# Designing a minibinder for a Flammeovirga protein

The target is the organic solvent tolerance-like N-terminal domain-containing protein from Flammeovirga.

Target sequence: MKFIHLQLSFALLLFIQFNTSAQEFDIEISKPTVINADNYLGDAARIPGDMIVKKEMPLSFEGEDQDKYTVVEKDLILEEGSILVLNENTKLIIEGELIIQGENVILDIAPGAHFSIQGDISGNGKAYTVESPVIYTNGNTSNNIHNAEYIVSYSR

Starting binder sequence: LTQEEQLVKALVRKYAFRMKTLAGRISRLRQKIAALRRAGGGEEGERLIRKHQARIAELQERYREARAAYEELKRIDAANEARRQ

The predicted pose of the binder on its target:
């Protein structure tokens, strides 16, 4: 199965879940995955459950010249050695918690990306940033993301 | 493995993936340029082509930087492996 099919299938899976019964569906990233503007059916993709980036898997959100964003309605879970990349012009909103579940997690958040965590940043692992990214948060921040700069949001 | 040695391995994976994704972004921009040339969009079409060409040049520089980081981290990883042997 070609990589292009996987990216189109991501948008189609979200569309199908939206148009069926109101069930919570987790998304598990178990292979290297890139999400770009062509994978969105509209301006936003909503995941009605957790998003789990499995051990050592990279997940990249790539910006284009379009306003596209993803909302994880529950938790974003980053397993040991996983890699999250937000390129410029990307927006990822976690309505639940960011859970750093293992060691050596890498957060590569570009300037101009928007990463927002409405719940706590938690978990027993540690994450490292490539630069000193800004992370927007409404919850408690733990000391498990090294070299991150937090902007606390007081509005809902 | 120490935490530093594990982090080196994670960074090798990160930069390998960054090189792959940068190549993909460049390829998609080239496809956009080709489509604009086929469409013959006049002054606006030419402006968009120049914008995409400038973006490609920026991404090529980021690719070279990622490759340099990857090669250095690979050397460090190899040295770490040799010491454990």
């Amino acid at each position: 199965m070609k990589f292009i099919h996987l990216q189109l299938s991501f948008a189609l899976l979200l569309f199908i879940q939206f148009n069926t019964s109101a069930q919570e569906f987790d998304i598990e990233i178990s292979k290297p995955t890139v999400i770009n503007a062509d994978n969105y059916l509209g301006d936003a993709a909503r995941i009605p459950g957790d998003m789990i980036v499995k051990k050592e898997m990279p997940l990249s959100f790539e910006g284009e010249d379009q306003d596209k964003y993803t909302v994880v309605e529950k938790d974003l879970i980053l397993e040991e050695g996983s890699i999250l990349v937000l390129n410029e012009n990307t927006k990822l909103i976690i309505e639940g918690e960011l859970i750093i579940q293992g060691e050596n997690v890498i957060l590569d958040i570009a300037p101009g990306a928007h990463f927002s965590i409405q719940g706590d940043i938690s978990g027993n692992g540690k994450a490292y940033t490539v630069e000193s990214p800004v992370i927007y948060t409404n919850g408690n921040t733990s000391n498990n993301i090294h070299n991150a700069e937090y902007i606390v949001s007081y509005s809902r | 493995l120490t935490q530093e040695e594990q982090l080196v391995k994670a960074l090798v994976r990160k930069y390998a993936f960054r090189m792959k994704t940068l190549a993909g972004r460049i390829s998609r921009l080239r496809q956009k340029i080709a489509a604009l040339r086929r469409a013959g969009g006049g002054e606006e079409g030419e402006r968009l082509i120049r914008k995409h060409q400038a973006r490609i040049a920026e991404l090529q520089e980021r690719y070279r930087e990622a490759r340099a980081a990857y090669e250095e981290l690979k050397r460090i990883d190899a040295a770490n492996e040799a010491r454990r042997q």

All structures are computed models of the target with its binder, so every binding outcome is a prediction, not a measurement.

## 1. Y15W and A68E

Q: What is the expected binding outcome of making Y15W and A68E in the binder?

A: Probably much improved binding, and this candidate becomes the current lead. On helix 1, Tyr15 grazes target Val130, while Trp15 grazes target Ser155. Position 68, on helix 2, has no steady contact either way. Elsewhere, binder Gln3 and Arg18 gain hydrogen bonds to target Tyr128 and Asn87, and binder Leu7 meets target Ile151. These additions may help, but neither edit can take the credit alone.

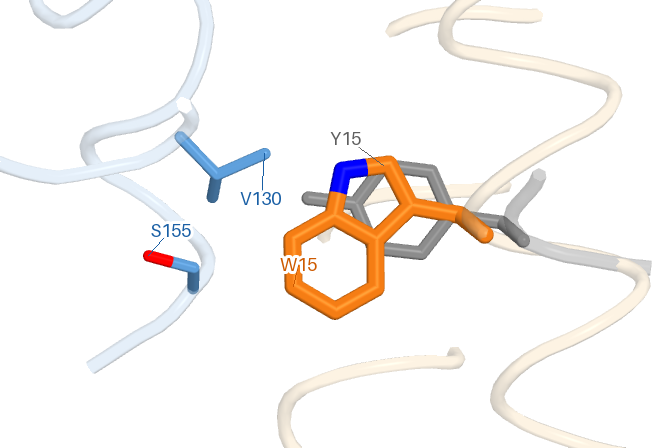
Y15W, with the old side chain gray, the new one orange, and target Val130 and Ser155 blue. In every panel, a dashed line is a polar contact in that particular model; the description keeps to bonds found in a majority of the models.

## 2. R13L

Q: How does R13L change predicted binding?

A: It erodes it severely. On helix 1, Arg13 rests against target Glu56 and hydrogen-bonds to the backbone of target Gly81. With leucine, no reliable bound arrangement emerges, perhaps because a pure hydrocarbon suits this polar spot poorly.

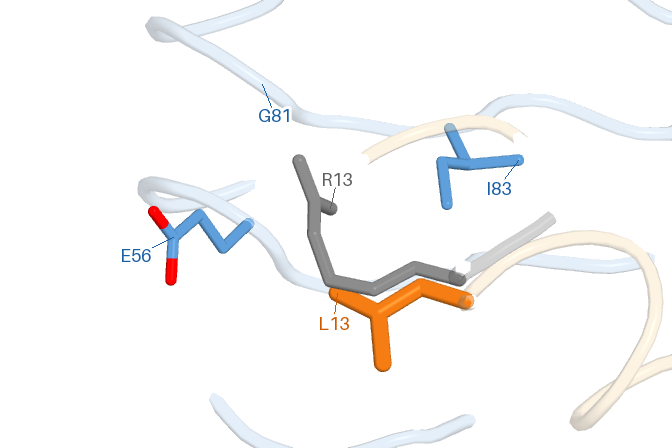
R13L beside target Glu56, Gly81 and Ile83.

## 3. Q3E

Q: Is Q3E a favourable edit for binding?

A: It is predicted to be neutral, so the current lead stays. Early in helix 1, Gln3 hydrogen-bonds to target Asn104 and Tyr128. Glu3 keeps the latter bond and forms a salt bridge with target Lys126, but repulsion from nearby target Glu103 may cancel the gain.

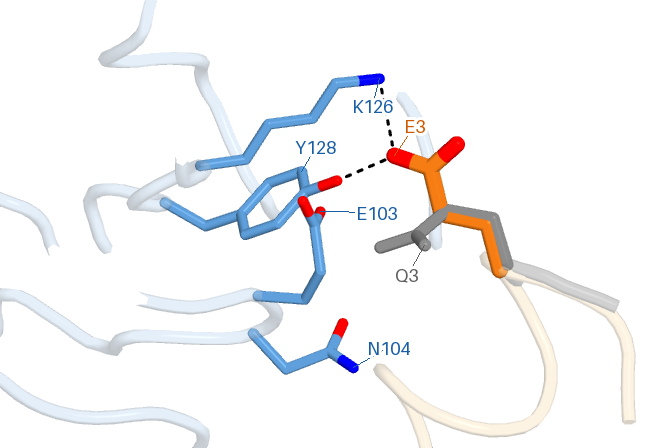
Q3E with target Glu103, Asn104, Lys126 and Tyr128.

## 4. F17K

Q: Does the F17K candidate hold onto the target as well as the current lead?

A: No, its predicted hold is far weaker. Midway along helix 1, Phe17 lies against target Pro32, Val34, Pro58 and Ser60. The lysine candidate cannot be placed with confidence, plausibly because burying a charge on this largely nonpolar patch is costly.

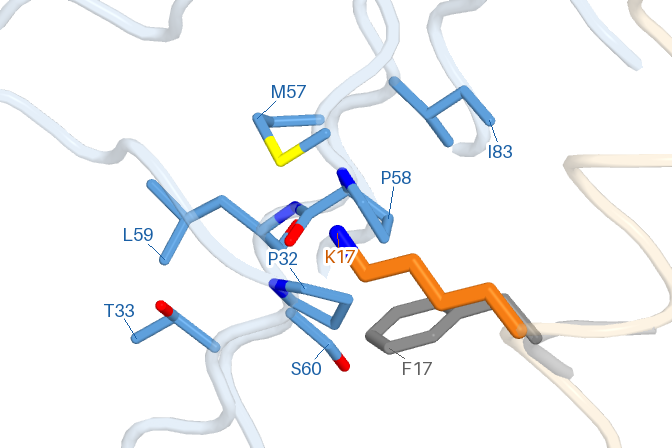
F17K laid onto the earlier design's pose, near target Pro32, Pro58, Ser60 and Ile83.

## 5. Q6S

Q: If we make Q6S, what happens to affinity?

A: We gain predicted affinity, and Q6S joins the current lead. On helix 1, Gln6 hydrogen-bonds to target Asn104, which Ser6 only brushes. The contacts do not explain the improvement.

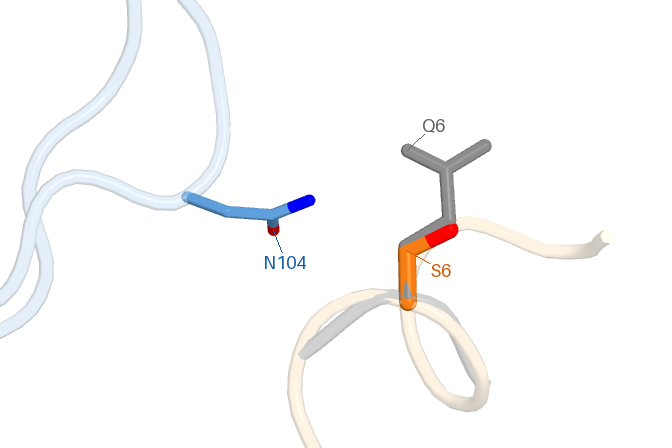
Q6S beside target Asn104.

## 6. K14Y

Q: Which way does predicted affinity move with K14Y?

A: Upward, and the edit is carried forward. On helix 1, Lys14 lies against target Ile83, Ile106 and Asp108, forming a salt bridge with the last. Tyr14 keeps these neighbours, trades the bridge for a hydrogen bond and reaches target Val130. Its ring probably suits the nonpolar surface while its hydroxyl satisfies the acid. Among other shifts, binder Ser6 bonds to target Asn104 and binder Trp15 settles against target Val130.

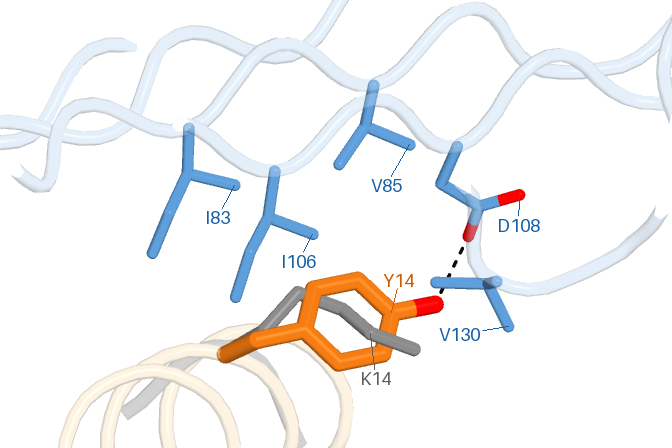
K14Y among target Ile83, Val85, Ile106, Asp108 and Val130.

## 7. K32A

Q: What is the expected binding outcome of K32A?

A: Probably unchanged binding, and the edit is not kept. Late in helix 1, Lys32 forms a salt bridge with target Glu64, whereas alanine makes no lasting contact. Binder Arg55 picks up that glutamate, which may compensate.

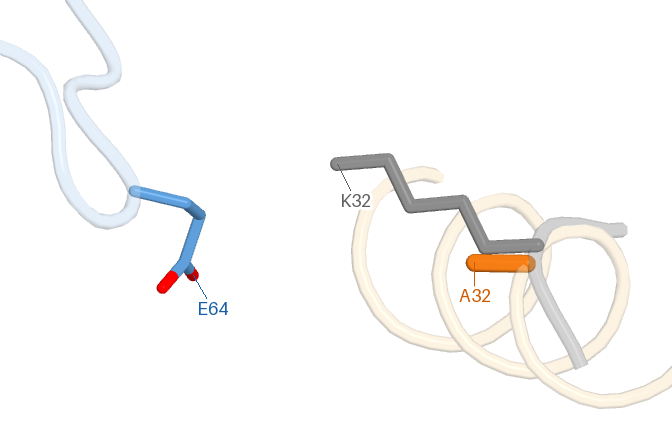
K32A beside target Glu64.

## 8. R13Q

Q: How does R13Q change predicted binding?

A: It leaves it about as is, and the current lead stands. Binder Arg13 has a salt bridge to target Glu56 and a hydrogen bond to target Gly81. Gln13 only skims target Glu56 and Ile83, so those bonds appear dispensable.

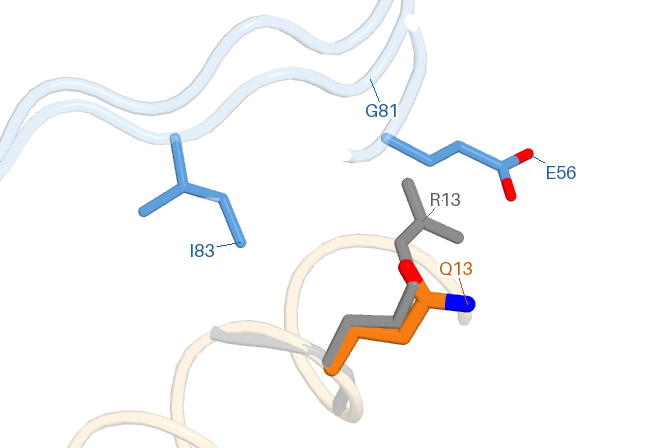
R13Q with target Glu56, Gly81 and Ile83.

## 9. R13M and T21V

Q: Is combining R13M and T21V favourable for binding?

A: No, it is predicted to be unfavourable. Binder Met13 still lies against target Glu56 but lacks arginine's polar bonds. Further along helix 1, Val21 presses on target Glu62, which Thr21 only grazed. Both edits put nonpolar groups beside acids, a possible cost, but their effects cannot be separated.

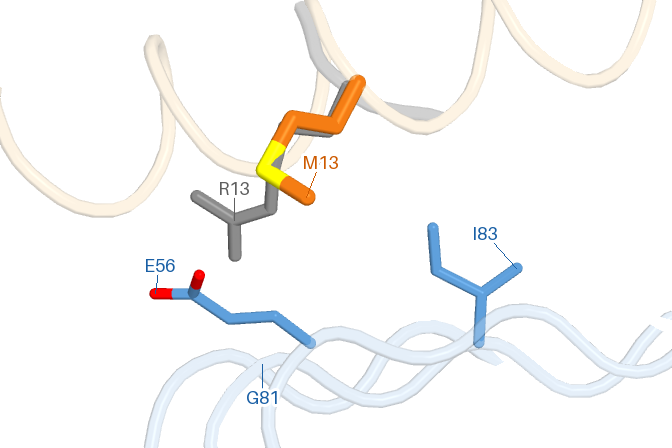
R13M near target Glu56, Gly81 and Ile83.

## 10. S6K

Q: Does the S6K candidate hold on as well as the current lead?

A: Yes, about as well in the prediction, though it is not adopted. Binder Ser6's hydrogen bond to target Asn104 gives way to glancing contact with target Glu80 and Asn104. Neither that bond nor a small side chain seems necessary here.

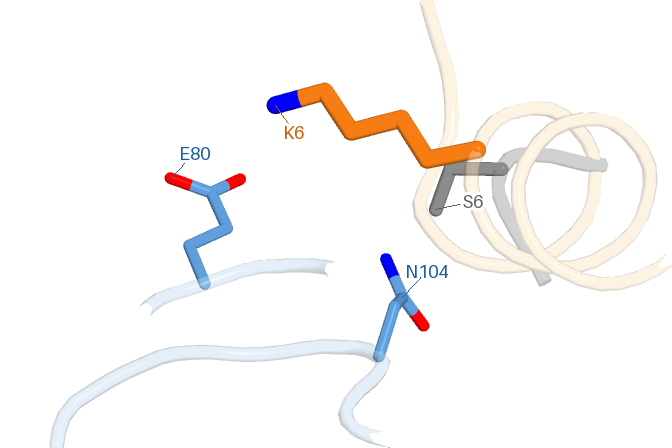
S6K with target Glu80 and Asn104.

## 11. R18W and R28K

Q: If we make R18W and R28K, what happens to affinity?

A: Predicted affinity falls sharply. On helix 1, Arg18 touches target Val85, hydrogen-bonds to target Asn87 and forms a salt bridge with target Asp108. Trp18 keeps the valine contact and hydrogen-bonds to the aspartate, but carries no charge. Binder Lys28 loses arginine's bridges to target Asp38 and Glu64. Lost charge pairing is a plausible cause, although neither edit is tested alone.

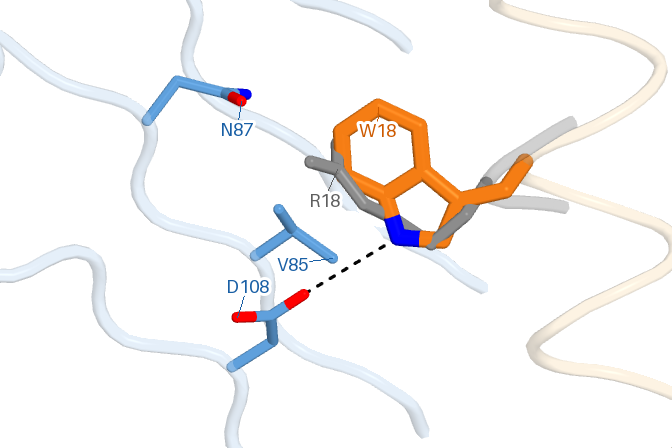
R18W with target Val85, Asn87 and Asp108.

## 12. R13Y

Q: Which way does predicted affinity move with R13Y?

A: It stays about level, so the current lead keeps Arg13. Tyrosine exchanges the bonds to target Glu56 and Gly81 for packing against target Pro58 and Ile83. Like glutamine, and unlike leucine, it has a polar tip, which may be why it is tolerated.

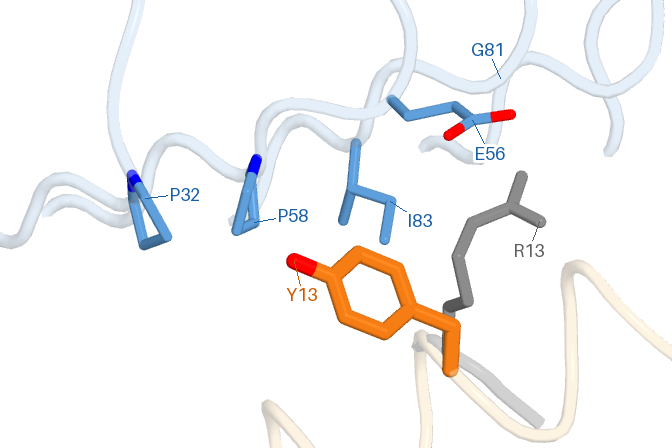
R13Y among target Glu56, Pro58, Gly81 and Ile83.

## 13. W15Y and K32E

Q: What is the expected binding outcome of W15Y with K32E?

A: Probably unchanged binding, and neither edit is kept. Binder Tyr15 touches target Val130 more lightly than tryptophan does. Binder Glu32 loses the bridge to target Glu64, which again pairs with binder Arg55. This cautions against crediting tryptophan alone for the first candidate's gain.

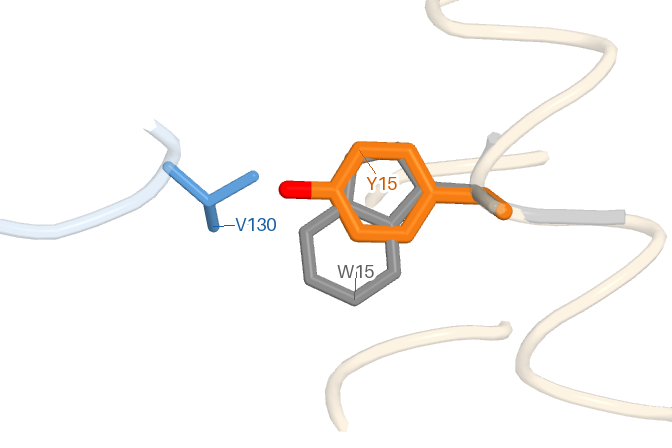
W15Y beside target Val130.

## 14. R62H

Q: How does R62H change predicted binding?

A: It makes little difference, and the current lead remains. On helix 2, Arg62 forms a salt bridge with target Glu88, while histidine finds no steady partner. Binder Arg25 and Arg55 also pair with that glutamate, perhaps making this bridge redundant.

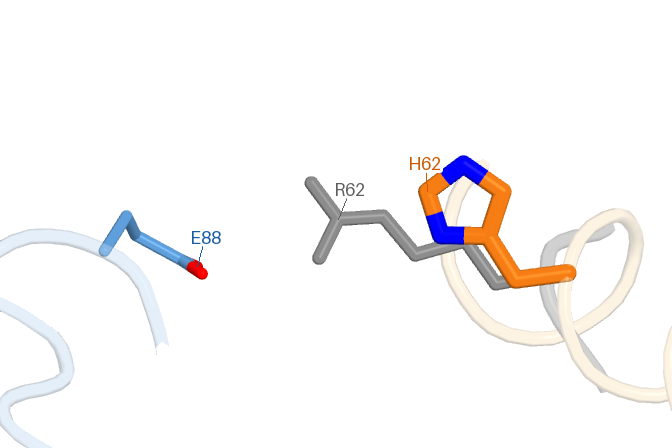
R62H beside target Glu88.

## 15. Y14Q and F17L

Q: Are Y14Q and F17L together favourable for binding?

A: No, the computed outcome is unfavourable. Binder Gln14 keeps tyrosine's partners, including the hydrogen bond to target Asp108. Binder Leu17 retains target Pro58 and Val85 but loses Val34, Leu59 and Ser60. The binder also shifts, giving up polar bonds to target Glu56 and Asn87. Reduced packing may contribute, but neither edit is isolated.

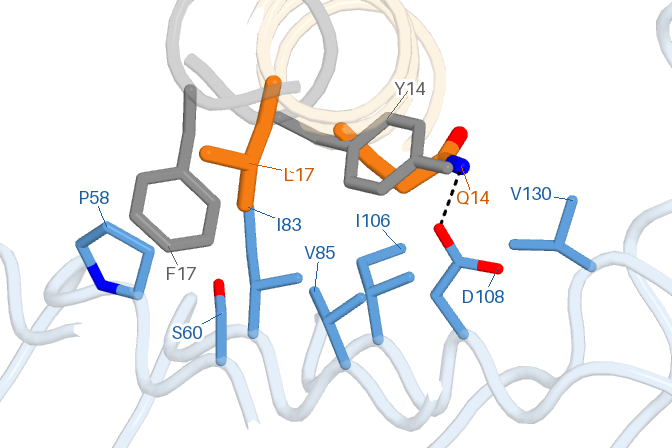
Y14Q and F17L with target Pro58, Ile83, Val85, Ile106 and Asp108.

## 16. F17A

Q: Does the F17A candidate hold on as well as the current lead?

A: No, it is predicted to hold on less well. Binder Phe17 spans target Val34, Pro58, Leu59, Ser60 and Val85, of which alanine reaches only Pro58. Together with the lysine and leucine candidates, this suggests that the patch favours a broad nonpolar side chain.

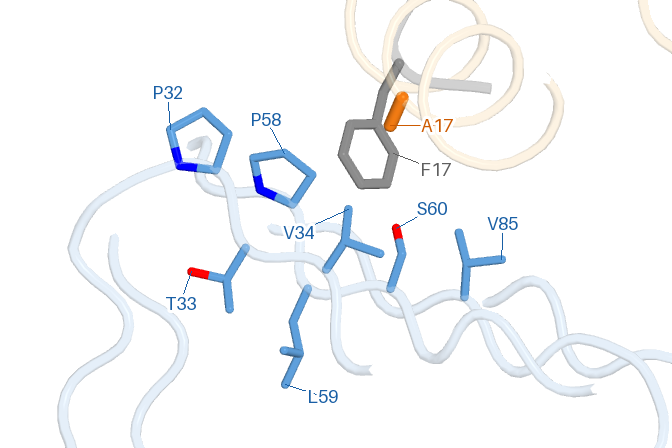
F17A among target Val34, Pro58, Leu59, Ser60 and Val85.

## 17. S6K and R62M

Q: If we make S6K and R62M, what happens to affinity?

A: Predicted affinity is roughly kept, and the current lead is unchanged. Binder Lys6 only brushes target Asn104, serine's hydrogen-bond partner, and binder Met62 gives up the bridge to target Glu88. This agrees with the neutral S6K and R62H candidates.

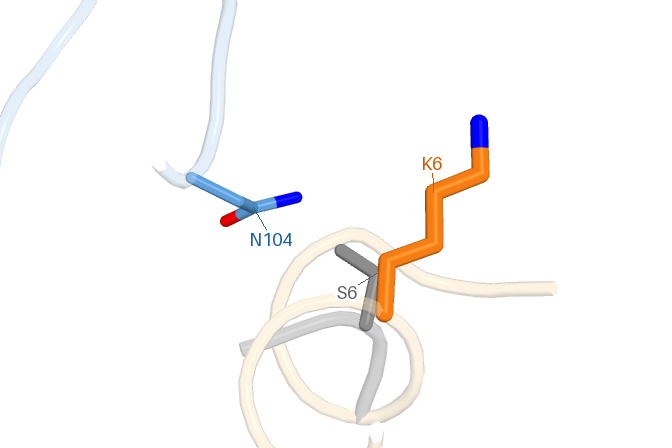
S6K beside target Asn104.

## 18. A10K

Q: Which way does predicted affinity move with A10K?

A: Steeply downward. On helix 1, Ala10 lightly touches target Asn104 and Ile106. Lys10 presses against both and target Gly81, and forms a salt bridge with target Glu56. Meanwhile, binder Arg13 loses its bond to target Gly81, and binder Phe17 loses contact with target Val85. The long, charged side chain may crowd the interface despite its new contacts.

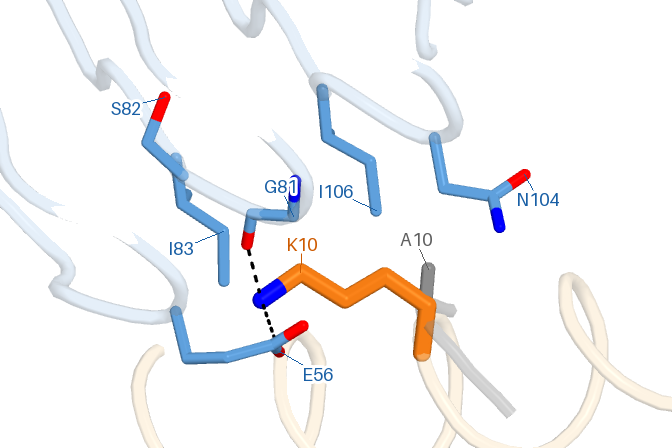
A10K among target Glu56, Gly81, Asn104 and Ile106.

## What this target wants from a binder

The best design is candidate 6, which carries Q6S, K14Y, Y15W and A68E and is predicted to bind far better than the starting design.

Final sequence: LTQEESLVKALVRYWAFRMKTLAGRISRLRQKIAALRRAGGGEEGERLIRKHQARIAELQERYREAREAYEELKRIDAANEARRQ

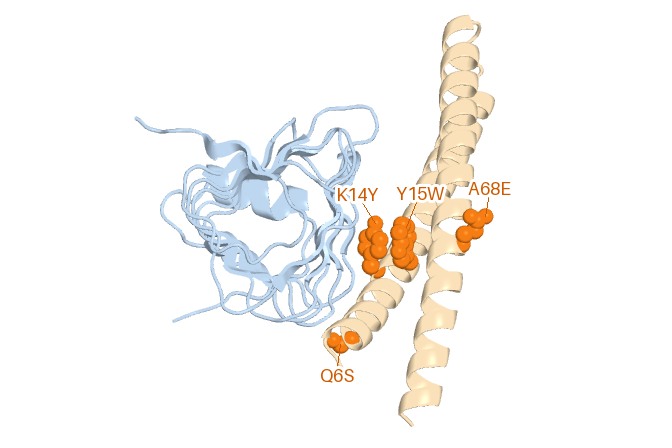
The final complex, with the target pale blue, the binder pale orange and side chains that differ from the start as orange spheres.

The predictions favour an interface carried by binder helix 1. At its centre, they prefer phenylalanine at position 17, covering the patch around target Pro58, and tyrosine at 14, combining nonpolar packing with a hydrogen bond to target Asp108. Binder Leu7 and Leu11 extend the packing to target Tyr128 and Ile106, though neither is varied.

The target's acidic residues appear to favour arginine at binder positions 18 and 28, although the evidence comes from a paired edit. The salt bridges from binder positions 32 and 62 each seem expendable. Binder position 6 does better with serine than glutamine and also accepts lysine, while position 13 accepts arginine, glutamine or tyrosine, all with polar ends.

The predictions favour keeping alanine over lysine at binder position 10, avoiding leucine at 13, and avoiding a small or charged side chain at 17.